# Shaping a minibinder along the edge of a β-sheet

The target was a phenazine biosynthesis-like family protein from Pseudomonadota, or possibly one domain of it. The binding site ran along its C-terminal strand and took in the neighboring sheet face and several loops.

Target sequence: MIFEKNKNMPVIRFLTKAVGTLSAVKLPDGLIEMSFPKRGPEQLETIPSSLLEGLSVRPKEVLKSQQAYFAIYENEQEVKTVVPDLRKLIELGPLDVVVTAPGKYHDFVSRYFWPANGGEEDPVTGSIHAGLAPFWASRLGKNNLVALQVSRRTGLLKCRVENDRVYVSGAAVQYLEGTIEIPSA

Starting minibinder, 67 residues: MELIVELPDDNLFLVVHLDEDGVTVEVFQRDKDGEPHIAKNFAVEVEDNEDENTVHFIVYYADFALV

Modelled complex:
Amino acid sequence: MIFEKNKNMPVIRFLTKAVGTLSAVKLPDGLIEMSFPKRGPEQLETIPSSLLEGLSVRPKEVLKSQQAYFAIYENEQEVKTVVPDLRKLIELGPLDVVVTAPGKYHDFVSRYFWPANGGEEDPVTGSIHAGLAPFWASRLGKNNLVALQVSRRTGLLKCRVENDRVYVSGAAVQYLEGTIEIPSA
Amino acid sequence: MELIVELPDDNLFLVVHLDEDGVTVEVFQRDKDGEPHIAKNFAVEVEDNEDENTVHFIVYYADFALV
């Protein structure tokens, strides 16, 4: 028996106590797409010394969003080689740290460090692309971008900047499928 | 209304929210202390079938953190 998805409009919602409702859509090519409001970083007056001391390679430019400090590098190799000092970067709490540059084979590359929020390096961070995509879209003059998060695992994300929103998509595989009966009222 | 659906992985479960605006589903993961947290790499596609009074869901493991 073949299940047909066309009988209902599929809506994927993520409801969290801390974040509120998030929506995701399965694309025809099998990617999962999420949307975020634009959260581009802004210039800051003073760069914290903990940020500069916590990155083994000095960034060319530093900006800040509500989520993270953005350390901008000149090229992909600098992003790949930076060594974070997590004990210094934890001092930047509650903000995380993203390091990013133009990519060699992708529009841009990134790495994400979150010691102030319980991790070390996140392999692939969808939500930070709400800031990365608008930033690079402006710098590169294009609204459809291919990003590679260059963690040890790596992660390929497609970004589309449109109006006040950022659409971020990446690979996913089916884990399970099920049906429940709704209890009577 | 809130339904808890245990998954084959002992550390994962779904929370299904049913209200007047529709159906939403969250995936939770228990840490080593048993405390539940949003499972950051899982997404759920939901289709309701009003004729059969059922909710069909597909859980995906995403290659990126969703939160």

In the starting model, the binder's sixth strand, positions 53 to 62, paired through backbone hydrogen bonds with the target stretch from V173 to I182. The binder's tail continued toward target V124 and G126. Below, target residues are always labeled as such, and all others belong to the binder.

Each candidate added mutations to the working design, the best so far, and was compared with it. All structures and outcomes were computed, and none was measured.

## The paired strand and its neighbors

The first candidate, F to V at position 57, V to I at 59 and Y to R at 61, was predicted to be tolerated, without a gain, and was not kept. All three sixth-strand positions retained their backbone hydrogen bonds, which need no particular side chain. V57 packed against target I180 in place of target L176 and G178.

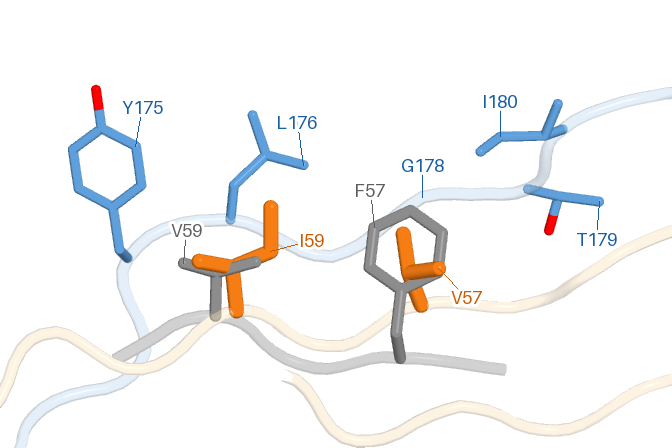
V to I at 59 and F to V at 57 near target Y175, L176 and I180, with old side chains gray, new ones orange and target residues blue. Throughout, dashed lines are the polar contacts of just the one model drawn; a bond that most other predictions lack is treated as absent in the text.

I to V at position 38, V to M at 44 and F to I at 57 scored about level with the working design, which stayed unchanged. The binder shifted, and I57, like valine before it, lay against target I180. Positions 38 and 44 made at most glancing contact before or after.

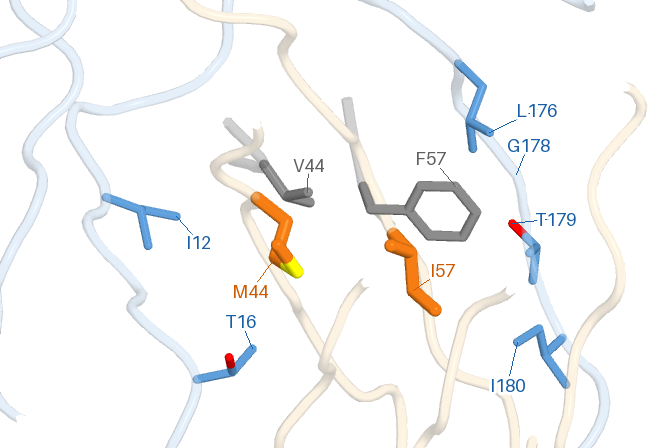
F to I at 57 and V to M at 44, with target I12, G178 and I180.

A to L at position 43, V to I at 59 and L to I at 66 were predicted to be advantageous and were kept. On the fifth strand, leucine packed against target I32, which alanine had only grazed. I66 added target F14 to its contact with target M34, while I59 kept the same partners. Better coverage of hydrophobic surface may explain the gain.

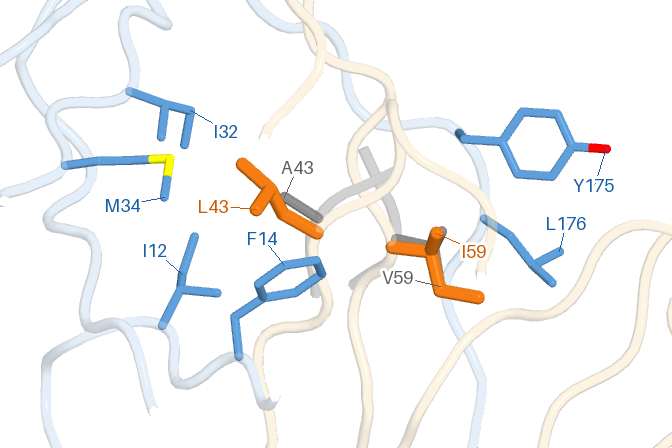
V to I at 59 and A to L at 43, with target I32, Y175 and L176.

E to Q at position 26, N to R at 53 and A to L at 62 scored above the working design and replaced it. R53 held its backbone pairing with target I182 and gained a hydrogen bond to the backbone of target P183. L62 added nonpolar packing on target I32, and Q26 had no lasting contact.

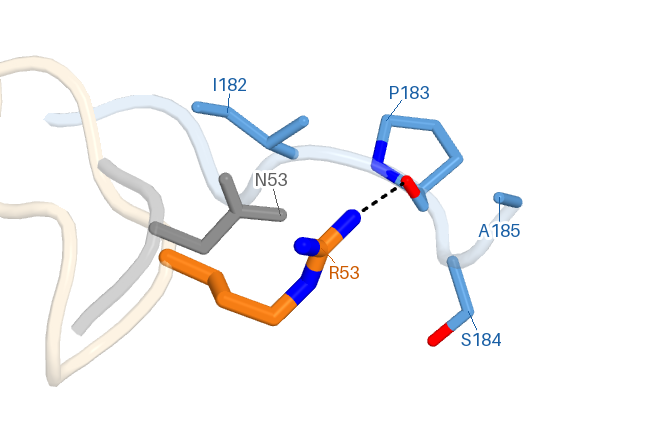
N to R at 53 beside target I182 and P183.

L to S at position 7, L to R at 18 and I to A at 58 were predicted to be severely damaging and were discarded. Alanine gave up most of isoleucine's packing against target Q174 and E177, while R18 put a charged side chain beside hydrophobic target I182. Either could have been costly. Position 7 remained peripheral.

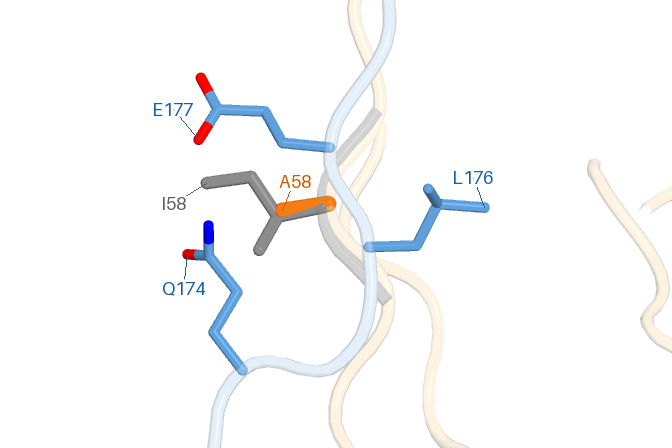
I to A at 58 near target Q174, L176 and E177.

## The sheet face and the tail

E to R at position 45 with A to N at 65 scored below the working design and was dropped. In the tail, N65 gained a hydrogen bond to target D122. However, the charge reversal on the fifth strand removed a salt bridge to target K5 and packing on target F3, perhaps outweighing that bond.

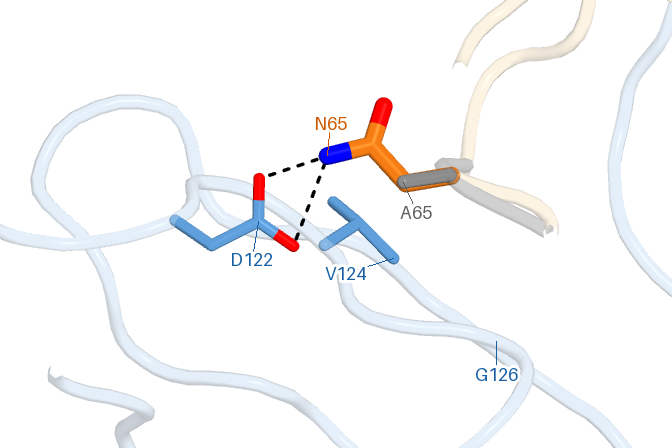
A to N at 65 with target D122, V124 and G126.

E to F at position 45, F to V at 57 and A to H at 65 were predicted to stabilize the complex and were carried forward. F45 also gave up the salt bridge, but set its ring against hydrophobic target I12, V25 and I32. H65 hydrogen-bonded to target D122 and packed against target P123. V57 lost packing, so the other two seemed likelier contributors.

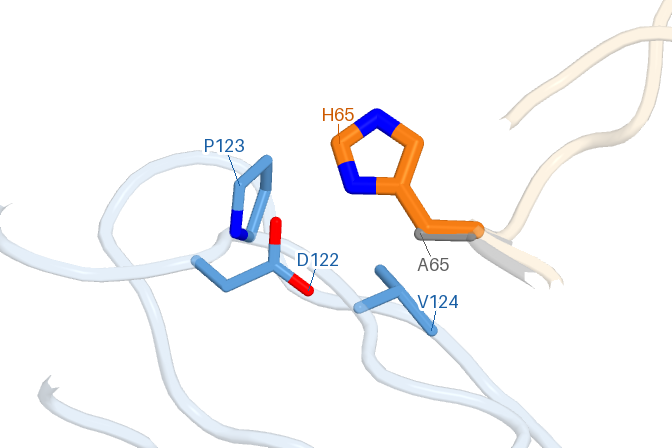
A to H at 65 beside target D122, P123 and V124.

L to S at position 43, H to E at 56 and I to V at 59 were expected to hurt greatly and were not adopted. Small, polar serine lost contact with target A24 and I32. E56 lost histidine's hydrogen bonds to target E177, G178 and T179, and may have been repelled by that glutamate. Position 59 merely returned to its starting residue.

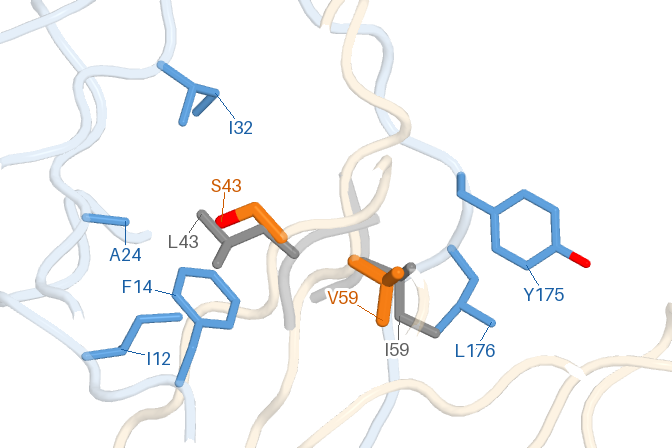
I to V at 59 and L to S at 43, with target A24, I32 and Y175.

F to R at position 45 with V to N at 67 was predicted to be harmful and was set aside. Arginine reached the backbone of target M9 but left target V25 and I32, suggesting that this patch suited a nonpolar ring better. Position 67 only brushed the target in either form.

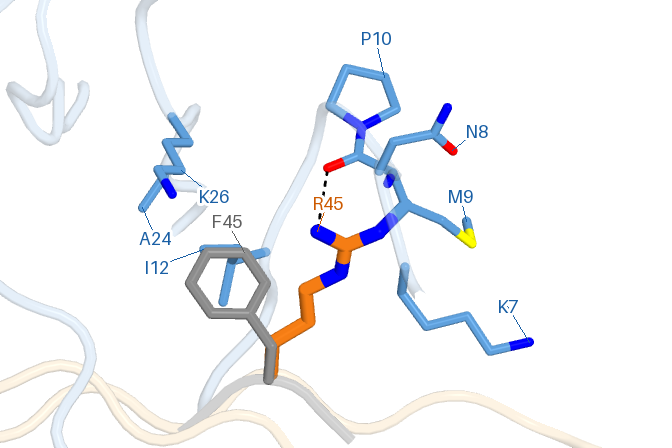
F to R at 45 near target M9, P10 and I12.

V to L at position 44, I to Y at 58 and L to R at 62 scored far below the working design, which stood. R62 lost leucine's packing on target I32, and Y58 no longer packed against target Q174. Nearby, D63 lost its backbone hydrogen bonds to target R153 and A171, so the disturbance may have spread into the tail.

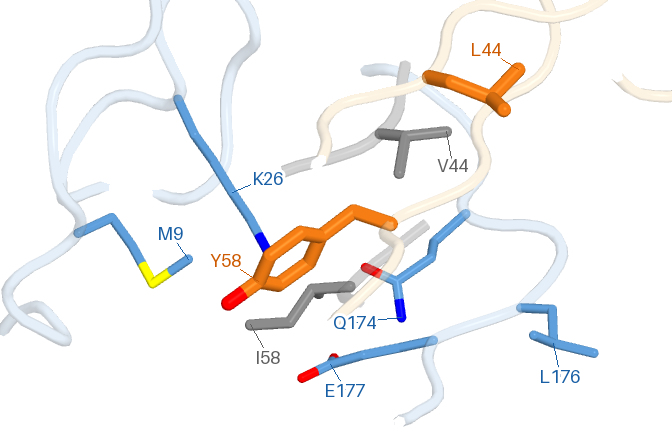
I to Y at 58 and V to L at 44, with target M9, Q174 and E177.

V to P at position 46, R to G at 53 and H to N at 65 were predicted to destabilize the complex and were rejected. The three positions lost packing on target F3, target I182, and target D122 and P123, respectively. Proline and glycine also tend to weaken strands, which may have added to the cost.

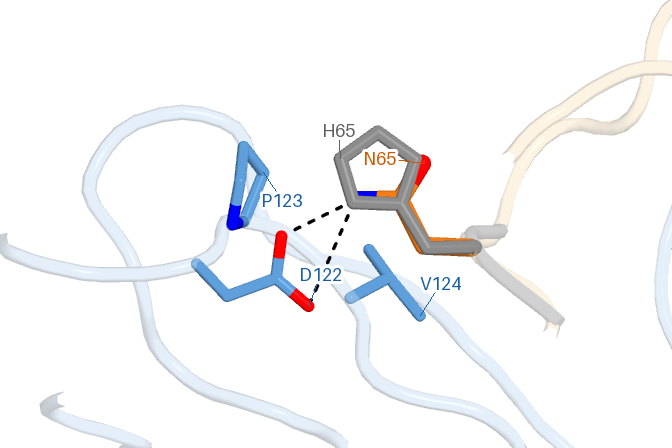
H to N at 65 next to target D122, P123 and V124.

D to L at position 48 with Y to E at 61 was expected to help and entered the working design. L48 only skimmed target I182, and E61 kept its backbone pairing with target V173 while losing the packing there. These contacts did not explain the gain, although elsewhere D9 made new contacts with target Y175, and F45 with target P10.

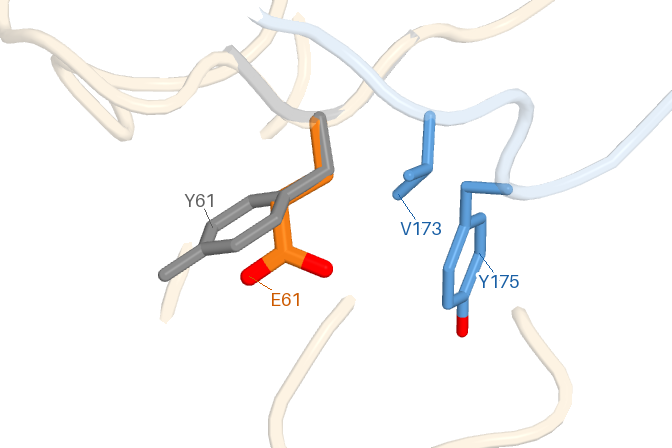
Y to E at 61 with target V173 and Y175.

F to M at position 64 with H to R at 65 was predicted to be very harmful and was not retained. Methionine still touched target M34 and V124 but lost the ring's contacts with target L157 and G170. R65 formed a salt bridge with target D122 while leaving target P123. A poorer fit may have outweighed the charge pairing, though neither mutation was tested alone.

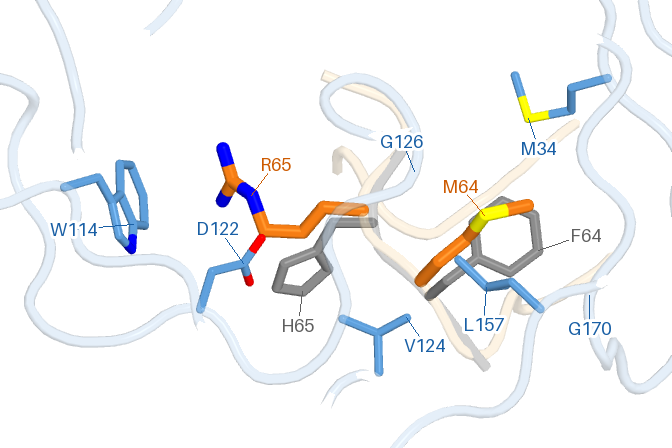
F to M at 64 and H to R at 65, with target M34, D122, L157 and G170.

L to V at position 18, Y to N at 60 and H to Y at 65 were expected to hurt and were left behind. Y60 had packed against target K26, I32 and A172 through Q174, whereas the smaller asparagine offered only a hydrogen bond to target K26. Y65 preserved histidine's packing but not its hydrogen bond to target D122. V18 still met target I182.

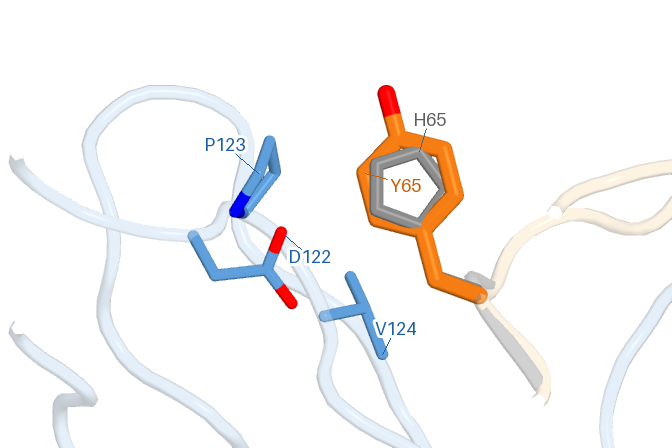
H to Y at 65 near target D122, P123 and V124.

## The flanks of the target's terminal strand

M to Q at position 1, L to G at 3 and L to M at 62 scored below the working design and were not kept. The binder's first strand lost nonpolar packing against target I182 and P183. That seemed the likelier cause, since M62 retained target I32 and added target A172.

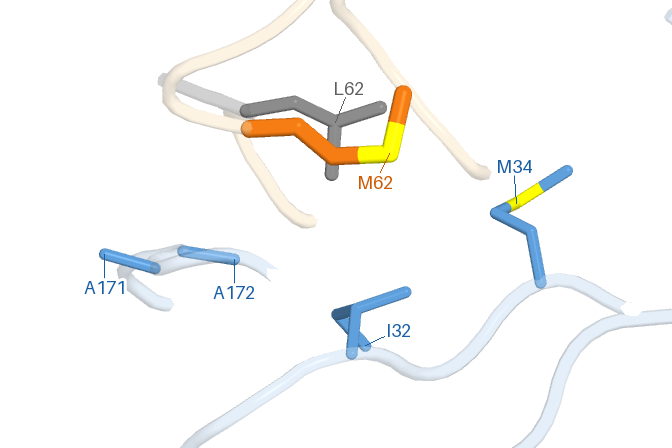
L to M at 62 beside target I32 and A172.

V to W at position 23 with R to W at 53 was predicted to be damaging and was dropped. W23 gained packing on target I182, but W53 lost it, along with arginine's hydrogen bond to target P183. L3 also left that proline, so the large rings may have crowded this end.

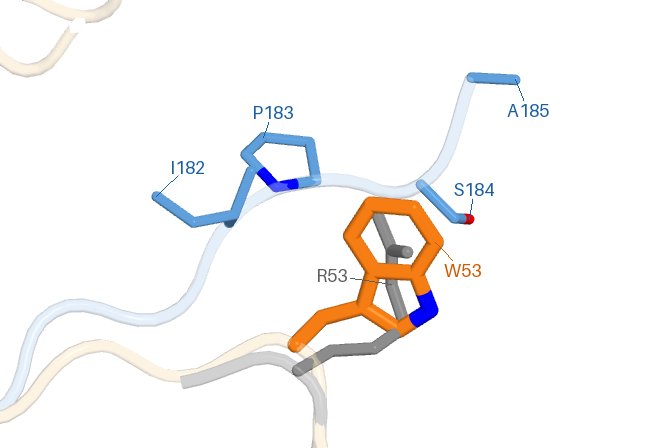
R to W at 53 with target I182 and P183.

T to W at position 24, L to Y at 43 and V to H at 55 were predicted to destabilize the complex strongly and were discarded. W24 lost target I2, Y43 lost target I32, and the more polar H55 lost target I182. The binder moved and its first strand shed contacts, possibly because the larger side chains did not fit.

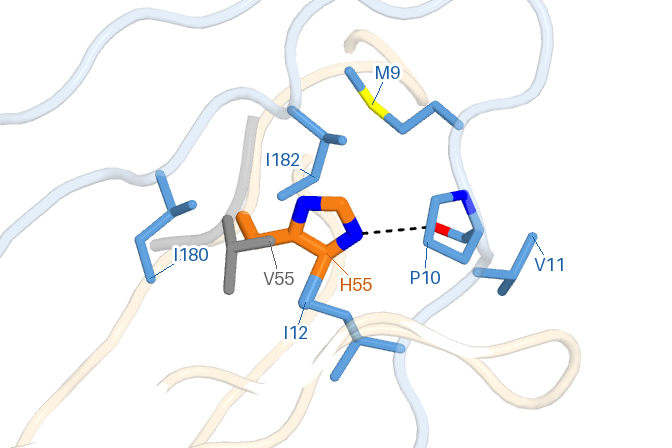
V to H at 55 near target I180 and I182.

L to M at position 12, F to G at 42 and I to V at 66 scored far below the working design and were rejected. M12 and V66 kept their partners, but glycine removed the ring that had rested on target Y175. L7, P8 and D9 also lost contacts with that tyrosine, suggesting that F42 had supported a cluster around it.

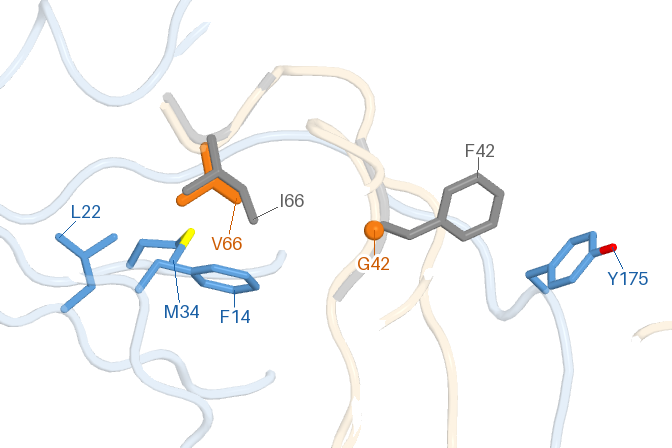
I to V at 66 and F to G at 42, with target M34 and Y175.

## The whole interface

The best design was the candidate that introduced L48 and E61, having inherited Q26, L43, F45, R53, V57, I59, L62, H65 and I66. It scored far above the start, and its interface was predicted with confidence.

Final sequence: MELIVELPDDNLFLVVHLDEDGVTVQVFQRDKDGEPHIAKNFLVFVELNEDERTVHVIIYELDFHIV

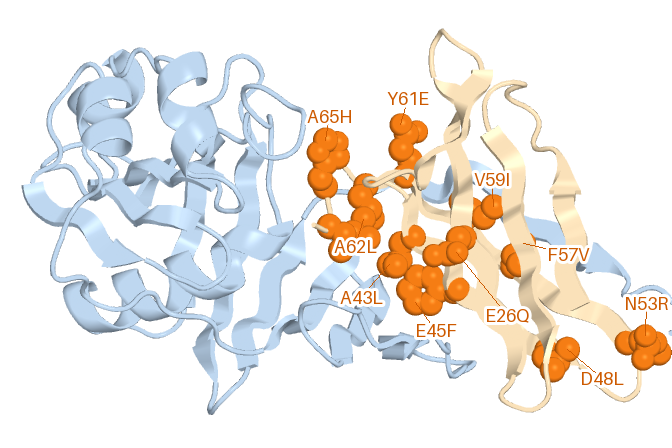
The final complex, with the target pale blue, the binder pale orange and side chains that differ from the start as orange spheres.

The predictions favored a binder that paired positions 53 to 62 with the target's terminal strand and covered the hydrophobic surfaces beside it. Because mutations came in groups, the preferences at single positions are inferences.

Along that strand, the models favored arginine at 53 and histidine at 56 for hydrogen bonding, compact nonpolar side chains at 55 and 58, and a broad aromatic at 60. Positions 57, 59 and 61 accepted substitutions while keeping their backbone bonds, and 61 accepted either charge.

Around target I32, they favored leucines at 43 and 62 and phenylalanine at 45. The tail scored best with phenylalanine at 64, reaching target L157, and histidine at 65, which both packed and hydrogen-bonded at target D122. On the flanks, they favored a ring at 42 against target Y175 and nonpolar residues at 1, 3 and 18 near target I182 and P183.

The predictions argued against putting charge on these hydrophobic patches, shrinking well-packed side chains, or adding bulk at 43, 55 and 58. A new hydrogen bond or salt bridge often failed to make up for lost packing.